# A minibinder against the molybdopterin synthase catalytic subunit

We begin with a helical minibinder of 69 residues, which lays its first and third helices against a eukaryotic molybdopterin synthase catalytic subunit. Nothing here has been tested at the bench: the structures and all changes in binding are a model's predictions.

Here is the target: MSNKCVDLVLITPEPLDESKVRSYVSDNTAGAISIFIGTTRNHFNGKKVLKLEYEAYTAMAVKQLQEICNDARLKWSLCKMAAVHRIGEVPVGQPSVMVAISSEHRHDAISAVSYVIDAIKASTTIWKKEVYEDGEGQWKANKECKWLNEDKGAP

And here is the starting binder: SEELSAEEKLEMLSQLLKKLKQMKENKGSPEAIAKIVMQIIAVAEKMSKEDRRNVYMVVYKLLEEILAQ

Here is the predicted structure of the unmutated complex.
Amino acid sequence: MSNKCVDLVLITPEPLDESKVRSYVSDNTAGAISIFIGTTRNHFNGKKVLKLEYEAYTAMAVKQLQEICNDARLKWSLCKMAAVHRIGEVPVGQPSVMVAISSEHRHDAISAVSYVIDAIKASTTIWKKEVYEDGEGQWKANKECKWLNEDKGAP
Amino acid sequence: SEELSAEEKLEMLSQLLKKLKQMKENKGSPEAIAKIVMQIIAVAEKMSKEDRRNVYMVVYKLLEEILAQ
Repeated sequence: MSNKCVDLVLITPEPLDESKVRSYVSDNTAGAISIFIGTTRNHFNGKKVLKLEYEAYTAMAVKQLQEICNDARLKWSLCKMAAVHRIGEVPVGQPSVMVAISSEHRHDAISAVSYVIDAIKASTTIWKKEVYEDGEGQWKANKECKWLNEDKGAP
Repeated sequence: SEELSAEEKLEMLSQLLKKLKQMKENKGSPEAIAKIVMQIIAVAEKMSKEDRRNVYMVVYKLLEEILAQ
């Protein structure tokens, strides 16, 4: 009962409420808050991106987010945590994901945010489609581009 | 005697999906991958139509990632 008040896990089609996430992780015992915000950029591989579209198996994705948060607590001493992901259309400049974590010491908060965002990208049933300026709207780039881009290095 | 709850089926799927994801990292044999996929499908067949569609989409995307290696 009490533990469910410590972590905020949410998947929503609505714009993410940054101030709600920020205030949720406030804790008088914490000396640090670390926040990651993933936003839609206007380009990918030399093409102009208009928006991202996110789809999810929501029931599974919520379960996975909760597990990721629990795993982070096994690795670091943390105060409060929020992991929220938007689904549907996310226009350029808008946040698709926020991870906020408070902790007594900054290293724990920073390390845990890095871990959680990597785990979300690697382990959740949330996937994205980039919608380019040419208007195709196809699933041309529905892969996780992080590891492919690092290997190839090209635009 | 009793049928598994929706939550229990979701937990089974979660564990099976983790195993399938590990095949990507470990470059598991086609035989091992097929066995895990068959287990996932067996669980999905006992779920709602909406859940089955979601499961099939997840499996498709994971297999696509595995084959892209």

On helix 1, binder L10, L13, S14 and L17 gather around target M60. Binder E11 and K18 form salt bridges with target K63 and E67 respectively, and binder K21 hydrogen-bonds to the backbone of target A122. On helix 3, binder D51, N54, V55 and V58 meet target Y57, while binder M57, V58 and K61 rest against target W127.

Each step makes substitutions in the best binder so far, which we call the reference.

## Along the target helix bearing K63 and E67

Our first step, E7R+E11D+E64M, is likely a major setback. In the reference, binder E11 pairs with target K63, binder E7 grazes that lysine, and binder E64 has no stable partner. The variant cannot be placed reliably. Shortening the acid while adding a positive charge nearby may undermine the salt bridge. We keep the starting design.

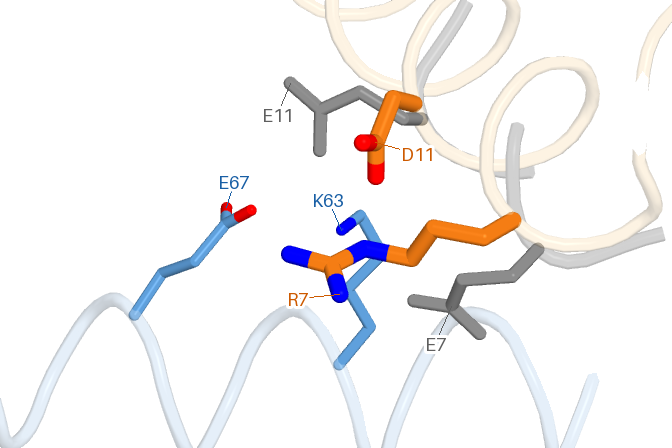
E7R+E11D overlaid on the earlier pose, with old side chains in gray, new ones in orange, and target K63 and E67 in blue. These views use one predicted model apiece and draw its polar contacts as dashes; the text counts only contacts that most of the models share.

With S14N+V55A, predicted association with the target seems to improve. Like the serine, binder N14 lies against target M60 and K63, but its amide adds hydrogen bonds to target Q64 and E67. Binder A55 gives up most of the valine's contact with target Y57. The new bonds plausibly explain the gain, though the substitutions are not separated. This becomes the reference.

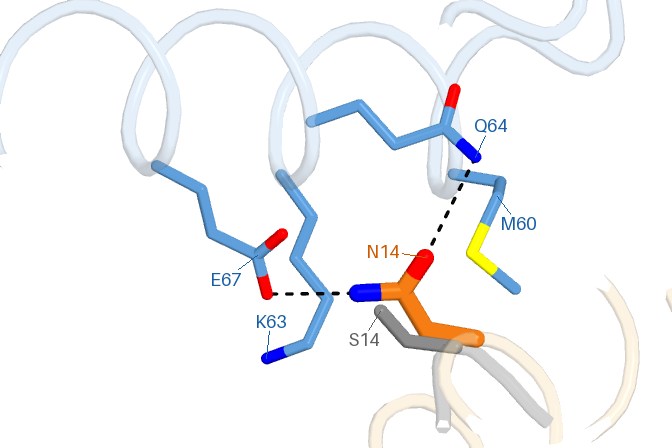
S14N among target M60, K63, Q64 and E67.

The bottom line on E7Q+E65Q is poorer predicted binding. In the new reference, binder E7 forms a salt bridge with target K63, which neutral glutamine only brushes. Binder position 65 trades target A141 for L148. Losing the charge pair may be the cost, and we keep neither substitution.

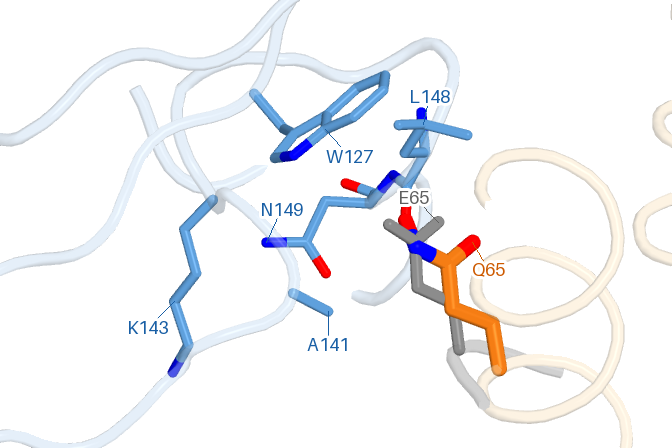
E65Q with target W127, A141 and L148 among the surrounding residues.

K21M+M38K is likely a wash. Binder position 21 exchanges its hydrogen bond to the backbone of target A122 for packing against S123, while binder position 38 stays out of steady contact. The binder shifts, so that its L62 and E65 engage target W127 and its L10 leaves target A59. Gains and losses may cancel, and the reference stands.

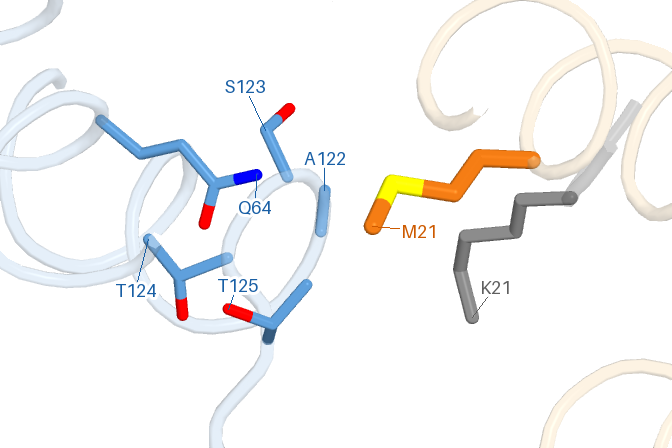
K21M beside target Q64 and A122 through T125.

With L10F+R53Y, the modelled association seems to deteriorate. Binder F10 touches target Y57, A59, M60 and K63, just as leucine does, and binder position 53 has no lasting contact either way. Binder K21 even adds a hydrogen bond to the backbone of target T124. The contacts don't explain this loss, and we set the pair aside.

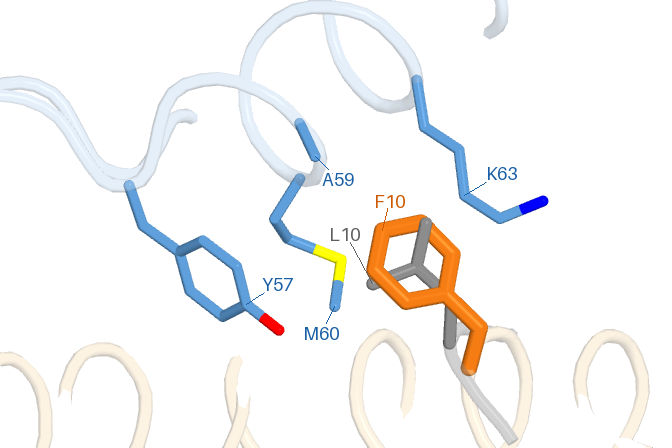
L10F against target Y57, A59, M60 and K63.

## Around target Y57 and M60

For L17R+N54F, the bottom line is much poorer predicted binding. In the reference, binder L17 sits on target M60 and binder N54 on target Y57, whereas the variant finds no dependable placement. Arginine may bring charge into a greasy patch, or phenylalanine may crowd the tyrosine. Neither goes forward.

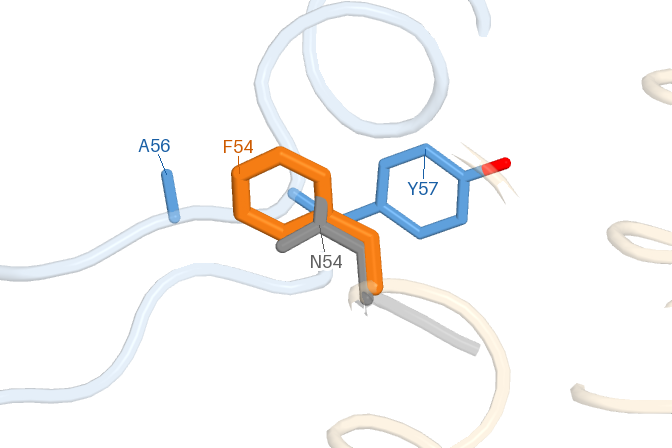
N54F overlaid on the earlier pose, beside target A56 and Y57.

N14Q+K18L is likely a setback. The longer amide of binder Q14 still reaches target M60 and E67, but hydrogen-bonds to target K63 in place of Q64. Binder L18 loses the lysine's salt bridge to target E67 and finds nothing in exchange. Either disturbance of this polar network could matter, so we retain the reference.

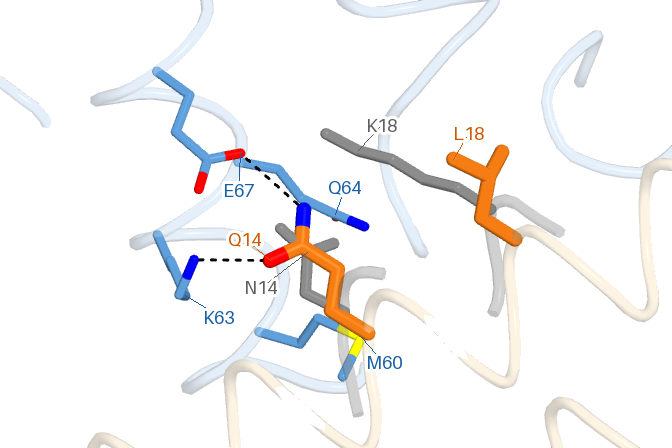
N14Q+K18L facing target M60, K63, Q64 and E67.

With Q15N+V58K+L62Y, predicted association seems to deteriorate sharply. Of the original binder residues, only V58 makes steady contact, nestling among target Y57, T125 and W127. The variant's position is too uncertain to read, but a lysine forced between those aromatic rings is a reasonable suspect. We discard all three.

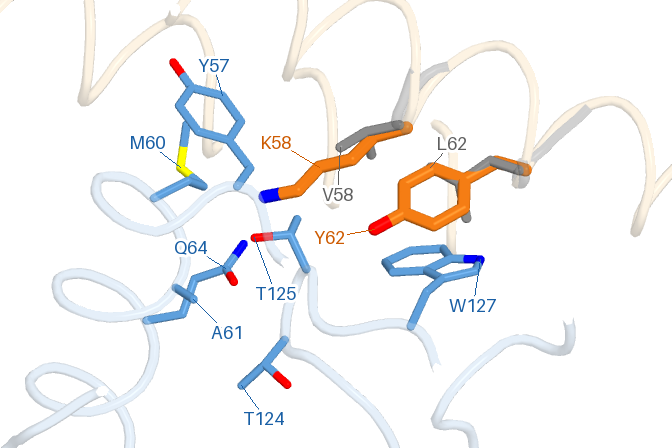
V58K+L62Y overlaid on the earlier pose, near target Y57, T125 and W127.

Bottom line on L10V+K21M+A55W: far poorer binding is expected. In the reference, binder L10 spans target Y57, A59, M60 and K63, binder K21 bonds to target A122, and binder A55 skims target Y57. No trustworthy complex emerges afterward. Valine may be too short or tryptophan too bulky, and the reference stays.

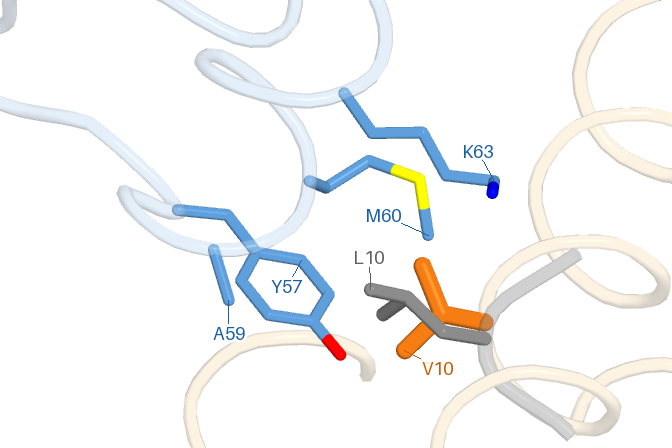
L10V overlaid on the earlier pose, with target Y57, A59, M60 and K63.

K24Q+D51G+E65A is likely a severe setback. Binder D51 both touches and hydrogen-bonds to target Y57, binder E65 meets target A141, and binder K24 has no regular partner. With these replaced, the model cannot seat the binder with any certainty. Glycine removes the side chain that meets the tyrosine and may also loosen helix 3. We drop the set.

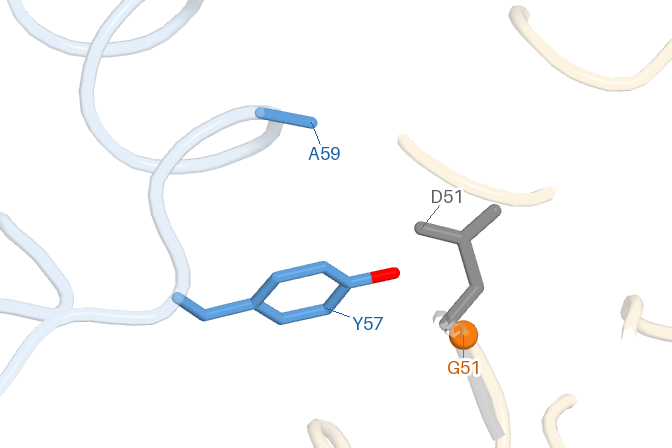
D51G next to target Y57 and A59.

With E11V+L13W, the computed association seems to weaken greatly. The reference pairs binder E11 with target K63 and fits binder L13 against target Y57 and M60, while the variant has no convincing arrangement. Valine cannot make the salt bridge, and tryptophan may overfill the leucine's space. Both are left behind.

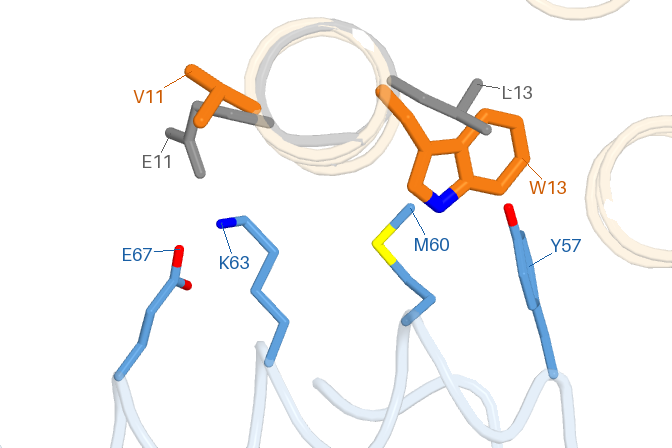
E11V+L13W overlaid on the earlier pose, with target Y57, M60, K63 and E67.

L10F+K21M+K61H comes down to improved predicted binding. Binder F10 keeps the leucine's partners. Binder M21 gives up the bond to target A122 and lies along target S123, T124 and T125. Binder H61 stays on target W127 and adds a hydrogen bond to target E55. Nearby, binder M57 gains target A56 and Y57, and binder L62 gains target W127, though binder E11 loses its packing against target K63.

We have seen L10F and K21M in pairs that brought no gain, so the benefit may come from histidine or from the combination. All three enter the reference.

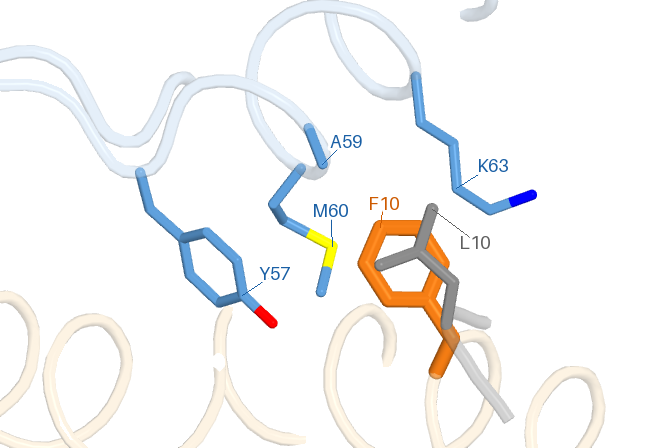
L10F surrounded by target Y57, A59, M60 and K63.

F10V+N14R+E64Y is likely a step backward. Binder V10 reaches only target K63, letting go of Y57, A59 and M60. Binder R14 replaces the hydrogen bonds to target Q64 and E67 with a salt bridge to E67, and binder E11 loses its bridge to target K63. A new contact between binder Y64 and target E144 apparently cannot compensate. The reference is unchanged.

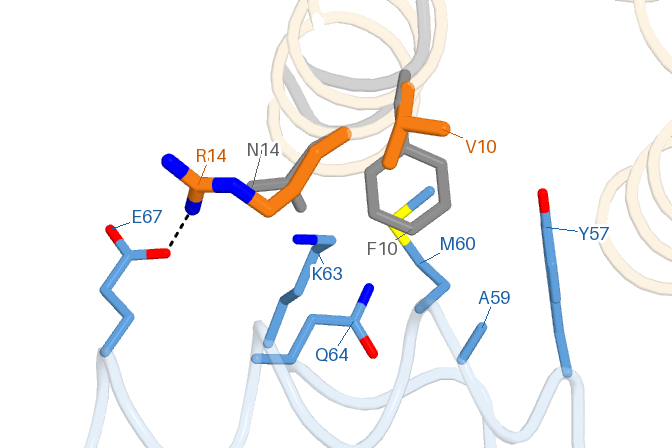
F10V+N14R across from target Y57, A59, M60, K63, Q64 and E67.

With L17F+M23L, the modelled association seems to strengthen. Where binder L17 touches only target M60, phenylalanine also reaches target Y57 and T125. Binder M57 picks up target W127, and binder M21 releases target T125. Since binder position 23 makes no steady contact before or after, the broader ring is the likelier cause, although it is not tested alone. We carry both forward.

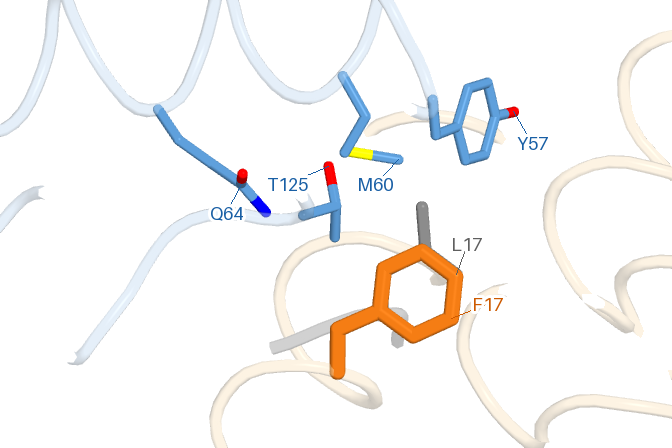
L17F among target Y57, M60, Q64 and T125.

## From target A122 to W127

The bottom line on M21K+H61K is weaker predicted binding. Restoring these lysines gives binder K21 hydrogen bonds to the backbone of target A122 and T124, and binder K61 a salt bridge with target E55. But packing against target T124 and W147 disappears, and binder M57 leaves target A56. Close fit may count for more here than added polar bonds. We keep methionine and histidine.

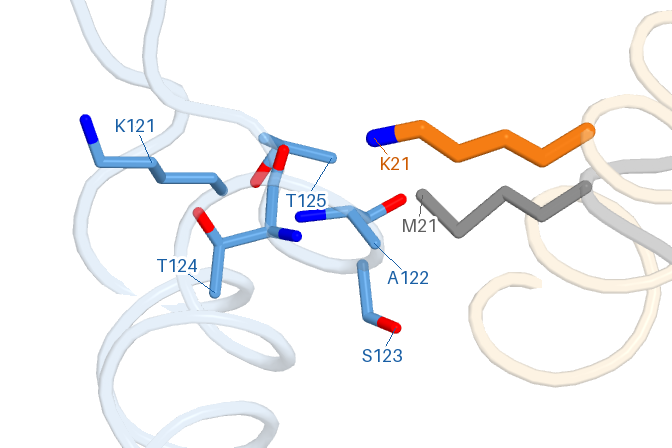
M21K alongside target K121 through T125.

N14S+M57K+H61Q is likely a setback. Binder S14 lacks the hydrogen bonds to target Q64 and E67, and binder K57 retains target W127 but loses A56 and Y57. Binder Q61 hydrogen-bonds to the backbone of target C145 instead of to E55. Binder L62 and E65 also disengage from target W127. With losses so widespread, we cannot single out a cause, and the reference holds.

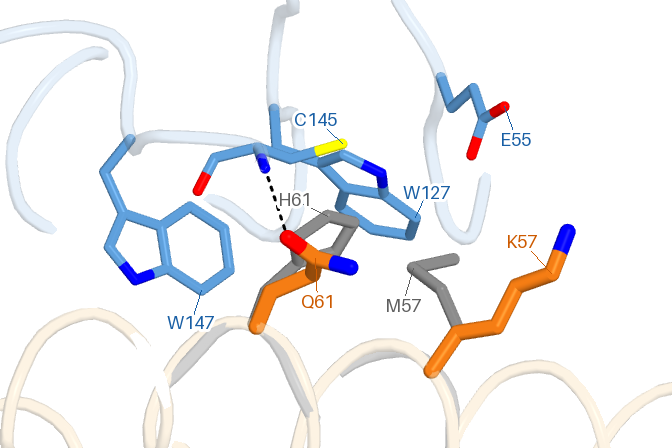
M57K+H61Q with target E55, W127, C145 and W147, the old binder overlaid on the new pose.

With F10D+M21K+E65K, predicted association seems to fall off steeply. In the reference, binder F10 covers the patch around target M60, binder M21 lies on target S123 and T124, and binder E65 hydrogen-bonds to target W127. The variant yields no reliable structure for the complex. An acid on that hydrophobic patch could be costly, as could the charge reversal at binder position 65. We keep none of them.

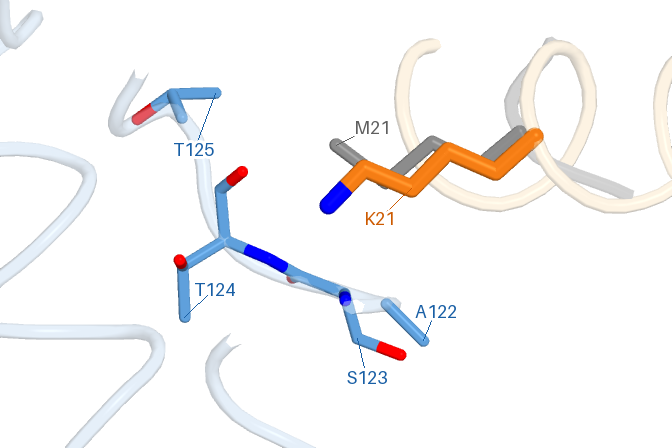
M21K overlaid on the earlier pose, by target A122 through T125.

Bottom line on M21Q+A55P+L62H: binding is expected to be far poorer. Beforehand, binder M21 meets target S123 and T124, binder A55 just brushes target Y57, and binder L62 leans on target W127. Afterward, the placement is unresolved. Proline may disrupt helix 3, and the other substitutions make nonpolar contacts more polar. Again the reference stays.

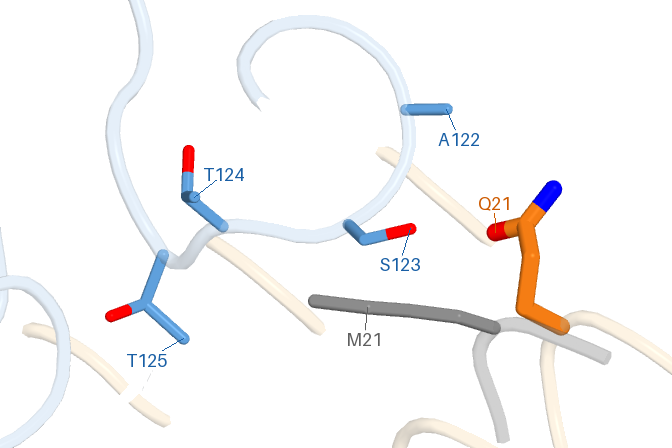
M21Q overlaid on the earlier pose, by target A122 through T125.

M21L+Y56F+E65K is likely a large setback. Binder L21 keeps target S123 but loses T124, binder K65 swaps the hydrogen bond to target W127 for contact with W147, and binder position 56 remains without a steady partner. The binder shifts, taking its M57 off target A56 and Y57 and moving its L62 from target W127 to W147. That displacement of helix 3 may explain the loss, and we decline the set.

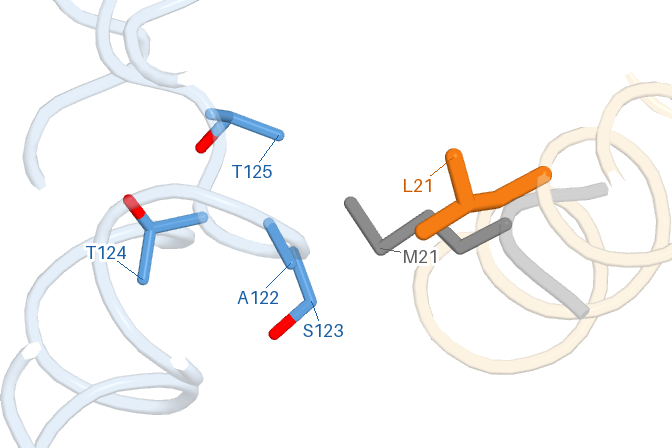
M21L next to target A122 through T125.

## The whole interface

The best design overall carries L10F+S14N+L17F+K21M+M23L+V55A+K61H. It is predicted to bind far better than the start, and its interface is modelled with confidence.

Here is its sequence: SEELSAEEKFEMLNQLFKKLMQLKENKGSPEAIAKIVMQIIAVAEKMSKEDRRNAYMVVYHLLEEILAQ

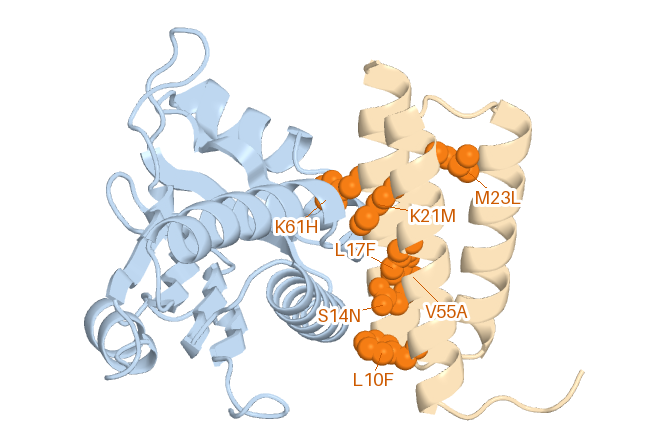
The final complex, with the target in pale blue, the binder in pale orange, and side chains that differ from the start as orange spheres.

So what does this target want? The predictions favor hydrophobic cover over target Y57 and M60, supplied by binder F10, L13 and F17, with binder V58 tucked among target Y57, T125 and W127. Beside that patch they favor well-matched polar groups: binder N14 bonding to target Q64 and E67, binder E11 opposite target K63, and binder K18 opposite target E67.

Toward target S123 and T124, they lean to a flexible, nonpolar methionine at binder position 21. On helix 3, they favor keeping the small polar D51 and N54 against target Y57, and surrounding target W127 with nonpolar M57 and L62, the ring of H61 and the hydrogen-bonding E65.

The predictions disfavor designs that put charge at binder positions 10, 17 or 58, shrink position 10, place tryptophan at 13 or 55, reverse the charge at 65, or introduce glycine or proline into helix 3. Because every step changes several residues together, each of these preferences remains an inference.